# Side-chain changes in a nanobody designed against a sulfur carrier protein

A helical aspartate, touched by all three CDR loops of the starting nanobody (VHH), distinguished this site on the molybdopterin synthase sulfur carrier subunit from the Bacteroidota/Chlorobiota group. All structures and outcomes described here were computed, and none was tested in the laboratory.

Target sequence: MKITLRLFSVARDLAGFREQTMEIPAGSRAANILEILQDRNPKFAEWQHAVRIAVNQEYVSNDHPLHDGDDVAVIPPVSGG

Starting nanobody: QVQLQESGGGLVQPGGSLRLSCTASESILTLSRVGWYRQISGKERELVARIFRKGGITDYSDSVKGRFTITRDNTKNTVYLQMNSLKRGDTAVYYCNAFQIRDNVVSFIWGQGTQVTVSS

This is the structural model for those sequences.
Amino acid sequence: MKITLRLFSVARDLAGFREQTMEIPAGSRAANILEILQDRNPKFAEWQHAVRIAVNQEYVSNDHPLHDGDDVAVIPPVSGG
Amino acid sequence: QVQLQESGGGLVQPGGSLRLSCTASESILTLSRVGWYRQISGKERELVARIFRKGGITDYSDSVKGRFTITRDNTKNTVYLQMNSLKRGDTAVYYCNAFQIRDNVVSFIWGQGTQVTVSS
């Protein structure tokens, strides 16, 4: 299935891209996005508990199932980290 | 296509030790993360330990922290799980799993599993 991954602020800087289409396995969940980001930059491990995921403009839990065509936003913490 | 082969399972007494091995058919440097999951009879698979390619970061479930250690040997394309102070509750089928990213395509790769039985 295909998703669009959008990164903001420090998450964009750490990953080195703003937006990217990705093909991911069926049954993937929001938490799997955090694993993808950690592959790009290990510093995401420091943020994994503070980063929030929004799917189709709604904040979701890490257990939220992803579906084909989802627009996934990765939002870093605002409190300075 | 990357394949994963587990070995090292068996029967051990409580308090004993085992070392599991997961050998990849390609260099483990092509895998973003390699991990061990287990399935206790009647339950869903659960994470035991994982090691990420970049930074060498390791992560353990609370139930095994301090007793299990995950390591990798890049020259042998193998990830090890050293299991110490084994308990009856550790009895499960242990699976190796890898997370691979190629050209923005993500794949999960599973081994066939190895049985670990902790019994007196």

Numbering is sequential along each chain and follows no antibody scheme, and all mutations were in the binder. The target's aspartate, Asp39, met binder Ser32 (CDR1), Arg53 and Lys54 (CDR2), and Ile101 (CDR3). One helical turn away, target Glu35 formed salt bridges with binder Arg33 and Arg50. CDR3 also ran along a target strand, where binder Asn104 and Val106 made backbone hydrogen bonds with Glu23.

## 1. Positions 52 and 55

Leucine in place of Phe52 and threonine in place of Gly55, both in CDR2, lowered predicted affinity, so the starting design was kept. Phe52 had rested against target Gln38, while Gly55 only grazed Pro42. The variant could not be placed confidently, leaving the cause unresolved.

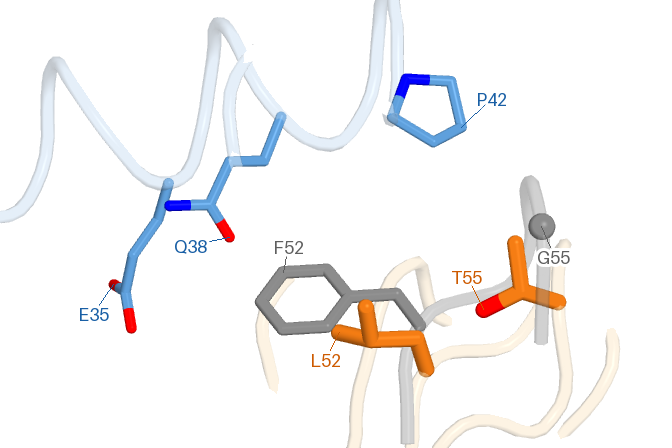
Leucine in place of Phe52 and threonine in place of Gly55, with old side chains gray, new ones orange, and target Glu35, Gln38 and Pro42 blue. In every panel, a dashed line is a polar contact in that particular model; the text counts only contacts that most of the models share.

## 2. Positions 57, 104 and 107

With tyrosine in place of both Ile57 and Ser107, and leucine in place of Asn104, predicted affinity held level, and the variant was not adopted. In CDR2, Tyr57 kept target Pro42 and added Ala45. In CDR3, Leu104 lost contact with target Met22 and a hydrogen bond to Arg40 but preserved the backbone bond to Glu23. Position 107 still only brushed target Pro25.

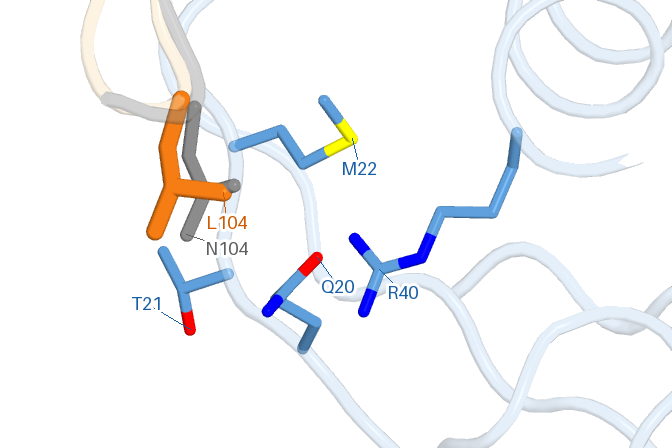
Leucine in place of Asn104, beside target Gln20, Met22 and Arg40.

## 3. Positions 50 and 52

Tyrosine in place of Arg50 and arginine in place of Phe52 made predicted affinity fall below that of the starting design. No reliable pose emerged. Removing the charge that paired with target Glu35, or the ring that lay against Gln38, could have been responsible.

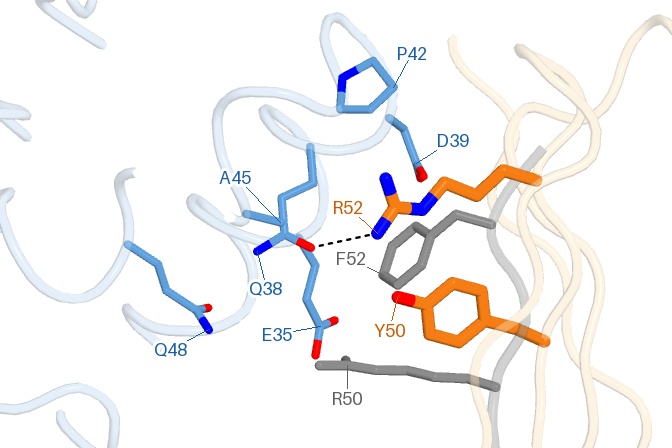
Tyrosine in place of Arg50 and arginine in place of Phe52, near target Glu35, Gln38 and Asp39.

## 4. Positions 32 and 54

With alanine in place of Ser32 and glutamine in place of Lys54, predicted affinity rose, and this became the best design so far. Both positions gave up hydrogen bonds to target Asp39 while staying packed against it, and Gln54 also reached Pro42. Close fit may have mattered more here than those bonds, although neither mutation was assessed alone.

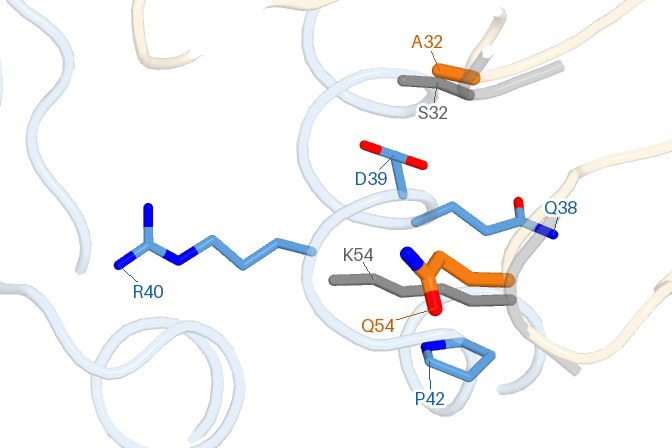
Alanine in place of Ser32 and glutamine in place of Lys54, near target Asp39 and Pro42.

## 5. Positions 52 and 105

Glutamate in place of Phe52, with lysine in place of Val105, sharply reduced predicted affinity and left no dependable pose. In variant 4, Phe52 lay against target Glu35 and Gln38, and Val105 against Glu23. A new carboxylate beside Glu35 would probably be repelled, though the lysine could also have contributed.

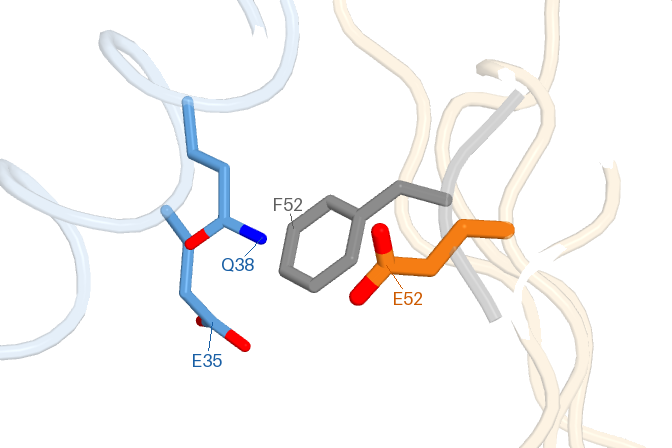
Glutamate in place of Phe52, beside target Glu35 and Gln38.

## 6. Positions 52 and 99

A variant with leucine in place of Phe52 and tyrosine in place of Phe99 had lower predicted affinity than variant 4. Phe99, in CDR3, had covered target Glu35 and Ile36. The new pose was uncertain, but leucine at 52 had now appeared in two losses, suggesting that it replaced the flat ring poorly.

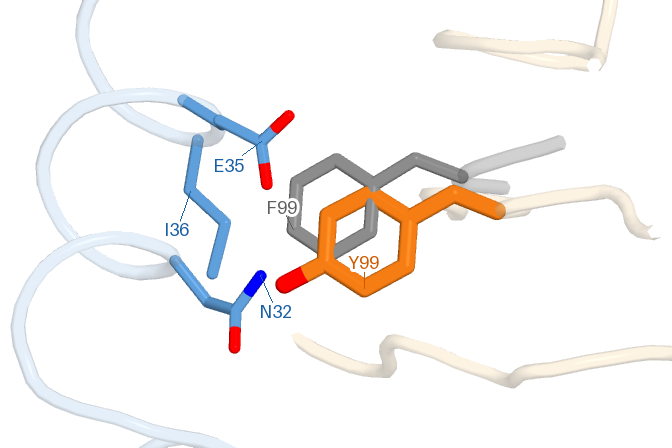
Tyrosine in place of Phe99, near target Asn32, Glu35 and Ile36.

## 7. Positions 50, 52 and 99

When isoleucine stood in place of Arg50, and tyrosine in place of both Phe52 and Phe99, predicted affinity fell, and variant 4 remained the best design so far. All three original residues had touched target Glu35. Isoleucine could not supply the salt bridge, but without a trustworthy pose that loss could not be weighed against the added hydroxyls.

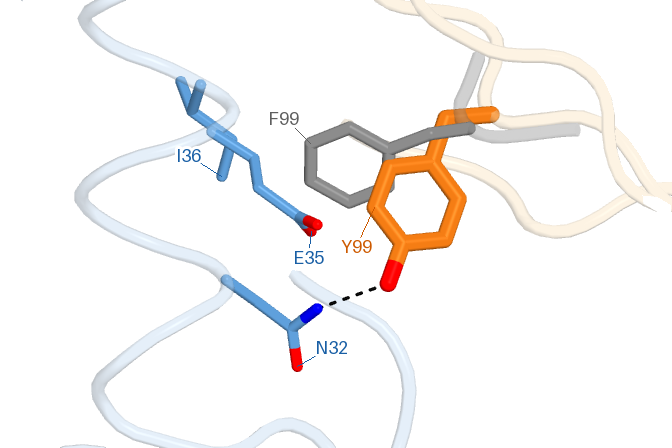
Tyrosine in place of Phe99, with target Asn32, Glu35 and Ile36.

## 8. Positions 99, 100 and 105

Methionine in place of Phe99, arginine in place of Gln100 and isoleucine in place of Val105 raised predicted affinity greatly. This CDR3 variant became the best design so far.

Met99 still lay against target Glu35 and Ile36, Ile105 still met Glu23, and position 100 made no persistent contact before or after. Binder Arg33 gained packing against Glu35. Flexible methionine may have fitted the helix better than a rigid ring, but such similar contacts did not explain so large a gain, and no single mutation could be credited.

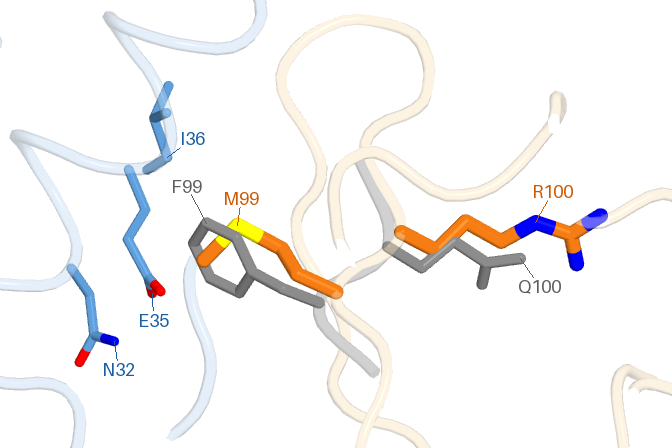
Methionine in place of Phe99 and arginine in place of Gln100, with target Asn32, Glu35 and Ile36.

## 9. Positions 32, 52 and 54

Glycine in place of Ala32, alanine in place of Phe52 and isoleucine in place of Gln54 brought predicted affinity far below that of variant 8. Gly32 scarcely reached target Asp39, Ala52 lost Glu35 and only grazed Gln38, and Ile54 retained only Pro42. Binder Ile57 also lost Pro42. Thinner packing along the helix probably outweighed a new hydrogen bond from binder Arg53 to the Asp39 backbone.

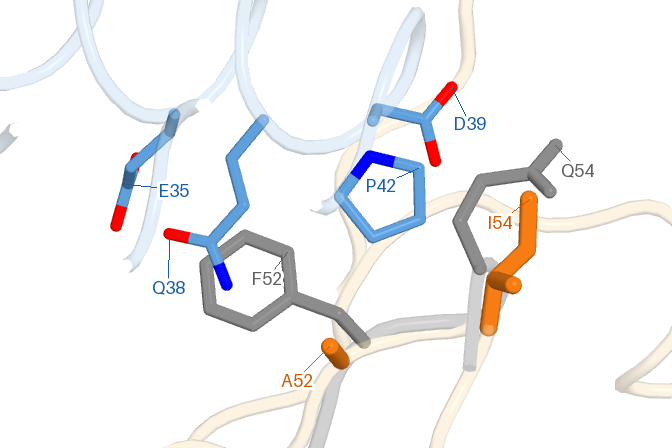
Alanine in place of Phe52 and isoleucine in place of Gln54, near target Glu35, Gln38, Asp39 and Pro42.

## 10. Positions 33 and 53

With lysine in place of both Arg33 and Arg53, predicted affinity fell. The respective salt bridges to target Glu35 and Asp39 survived, so the contacts did not account for the decline. Arginine's broader charged group may have held a carboxylate better at one or both positions.

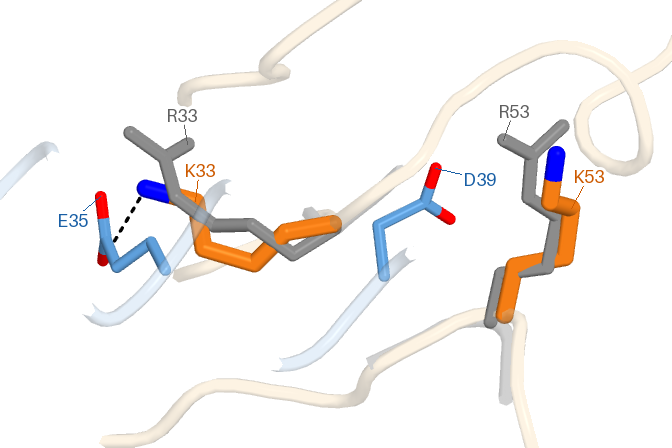
Lysine in place of Arg33 and Arg53, beside target Glu35 and Asp39.

## 11. Positions 53, 57 and 105

Leucine in place of Arg53, proline in place of Ile57 and arginine in place of Ile105 left predicted affinity about unchanged, and variant 8 was retained. The salt bridge to target Asp39 disappeared, Pro57 kept Ala45 but lost Pro42, and Arg105 still met Glu23. Binder Gln54 lost its packing and Met99 lost target Ile36, while Asn104 gained target Gln20. The Arg53 bridge thus appeared dispensable, at least in this combination.

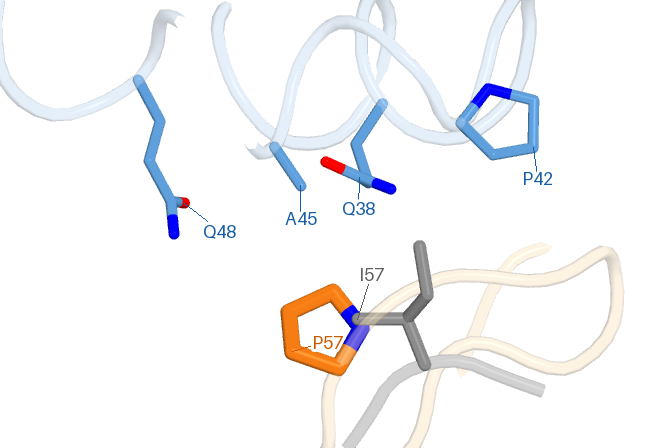
Proline in place of Ile57, near target Pro42 and Ala45.

## 12. Positions 50 and 53

Glutamine in place of Arg50 and leucine in place of Arg53 caused a steep fall in predicted affinity, with no convincing placement on the target. The arginines had formed salt bridges with target Glu35 and Asp39, respectively. Because Leu53 had been tolerated in variant 11, losing Arg50 was the likelier cause.

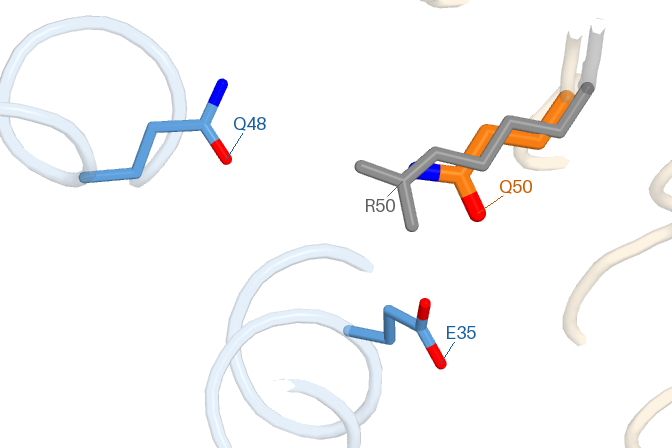
Glutamine in place of Arg50, with target Glu35 and Gln48.

## 13. Positions 32 and 104

With proline in place of Ala32 and aspartate in place of Asn104, predicted affinity dropped sharply. Asp104 kept the backbone bond to target Glu23 and exchanged Met22 packing for a hydrogen bond to Gln20 and a salt bridge to Arg40. Pro32 still touched target Asp39, but binder Arg33 and Ile101 lost packing against Glu35 and Asp39, respectively. Proline may have distorted CDR1, or the new polar bonds may not have repaid the cost of stripping water from aspartate.

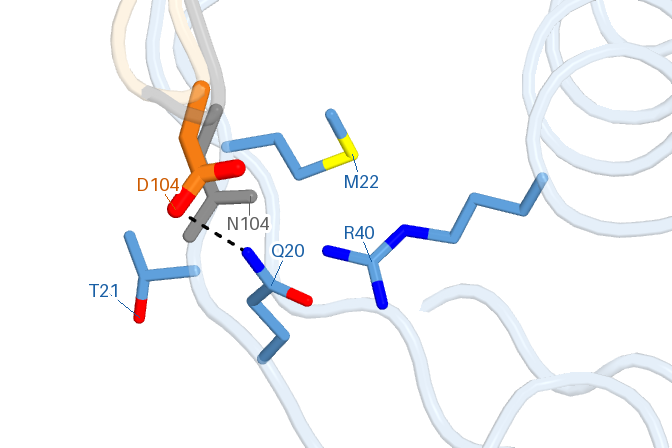
Aspartate in place of Asn104, near target Gln20, Met22 and Arg40.

## 14. Positions 53 and 106

Serine in place of Arg53 and threonine in place of Val106 lowered predicted affinity. Ser53 lost the bridge to target Asp39, and binder Asn104 slipped off Met22. Thr106 kept valine's backbone bond to target Glu23 and its contacts with Ile24, Pro25 and Ile36. Since variant 11 had tolerated losing the bridge, a hydroxyl within this nonpolar patch was a plausible cause.

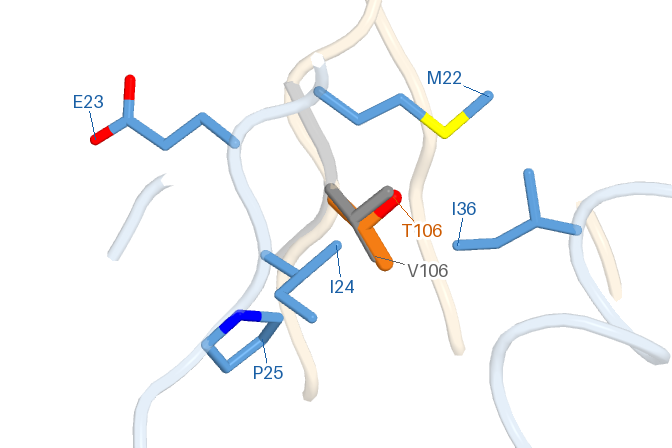
Threonine in place of Val106, beside target Glu23, Ile24, Pro25 and Ile36.

## 15. Positions 104 and 105

Leucine in place of Asn104 and arginine in place of Ile105 produced no clear change in predicted affinity, and neither was carried forward. Leu104 kept target Met22 and the backbone bond to Glu23 while adding Gln20. Arg105 gained a salt bridge to Glu23, perhaps too exposed to water to contribute much.

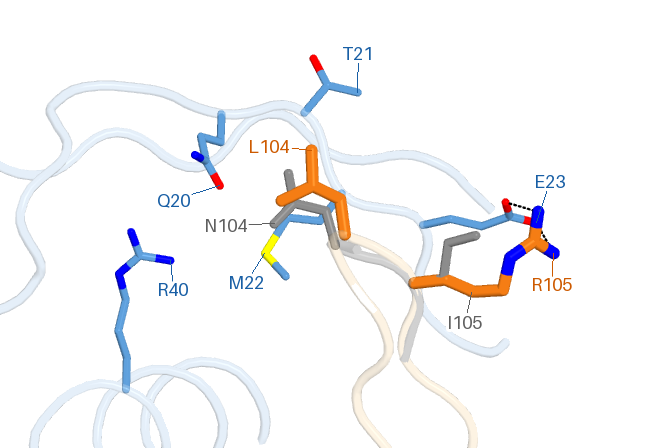
Leucine in place of Asn104 and arginine in place of Ile105, near target Gln20, Met22 and Glu23.

## 16. Positions 101 and 106

With phenylalanine in place of Ile101 and tyrosine in place of Val106, predicted affinity fell heavily. Position 101 lost its hold on target Ile36 and Asp39. Tyr106 kept target Pro25 and Ile36 and hydrogen-bonded to Asp39, but lost Ile24. The backbone bonds from binder positions 104 and 106 to Glu23 vanished, suggesting that the bulky rings pushed CDR3 off the strand.

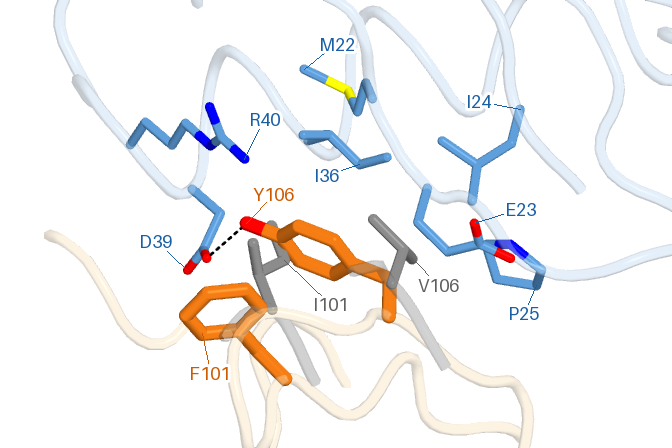
Phenylalanine in place of Ile101 and tyrosine in place of Val106, near target Glu23, Ile24, Ile36 and Asp39.

## 17. Positions 33, 52 and 105

Aspartate in place of Arg33, serine in place of Phe52 and tyrosine in place of Ile105 greatly reduced predicted affinity, and the pose became unreliable. Arg33 and Phe52 had both engaged target Glu35, so charge reversal and loss of the ring were likely contributors. The effect of tyrosine, at a position that had faced target Glu23, could not be separated.

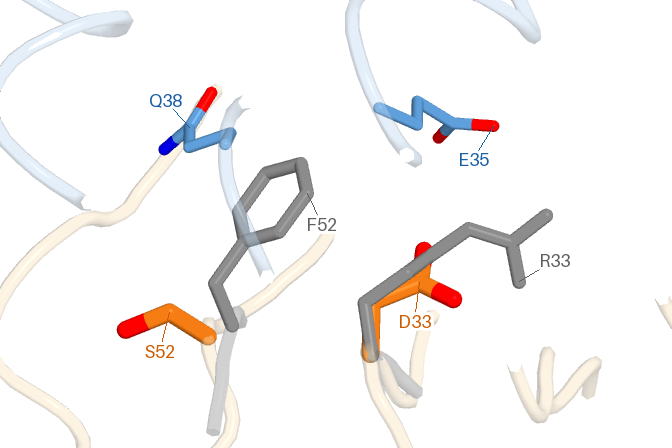
Aspartate in place of Arg33 and serine in place of Phe52, laid onto the earlier design's pose beside target Glu35 and Gln38.

## 18. Positions 32 and 106

Glycine in place of Ala32 and proline in place of Val106 gave a large fall in predicted affinity and no well-defined pose. Proline lacks a backbone amide hydrogen and may have broken the pairing with target Glu23, while glycine removed the methyl group beside Asp39.

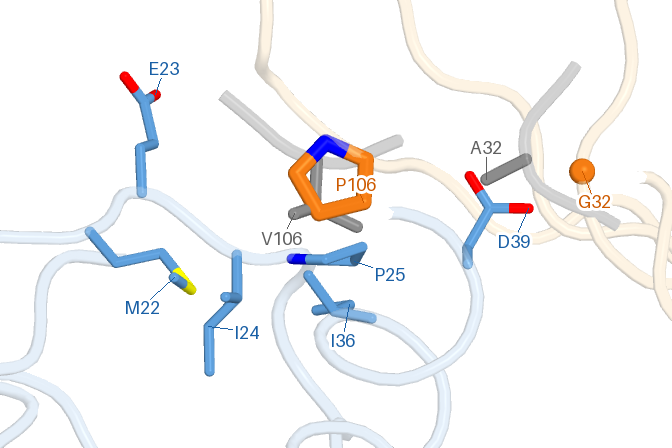
Glycine in place of Ala32 and proline in place of Val106, with target Glu23, Ile24, Pro25, Ile36 and Asp39.

## Final design and preferences of the site

Variant 8 was the best design overall, with predicted affinity far above the start and a modelled interface of moderate confidence. It carried Ala32, Gln54, Met99, Arg100 and Ile105.

Final nanobody: QVQLQESGGGLVQPGGSLRLSCTASESILTLARVGWYRQISGKERELVARIFRQGGITDYSDSVKGRFTITRDNTKNTVYLQMNSLKRGDTAVYYCNAMRIRDNIVSFIWGQGTQVTVSS

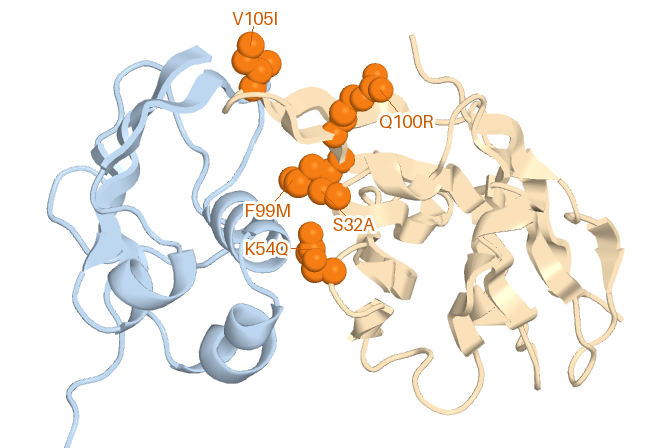
The final complex, with the target pale blue, the binder pale orange and side chains that differ from the start as orange spheres.

Along the target helix, the predictions favored binder arginines at 33 and 50 paired with Glu35, and phenylalanine at 52 against Glu35 and Gln38. Every variant altering one of these lost predicted affinity, although always alongside other mutations. Binder Ala32 and Gln54 near target Asp39, and Met99 over Glu35 and Ile36, belonged to the favored combinations, whereas the Arg53 salt bridge appeared less important.

In CDR3, the predictions favored intact backbone pairing with target Glu23 and branched nonpolar side chains: valine at 106 against target Ile24, Pro25 and Ile36, and isoleucine at 101 against Ile36 and Asp39. Binder positions 57, 104 and 105 accepted some variety, but variants with extra salt bridges from 104 or 105 showed no predicted gain. The predictions disfavored combinations that put acidic residues near target Glu35, glycine or proline at binder position 32, aromatic rings at 101 and 106, or threonine or proline at 106.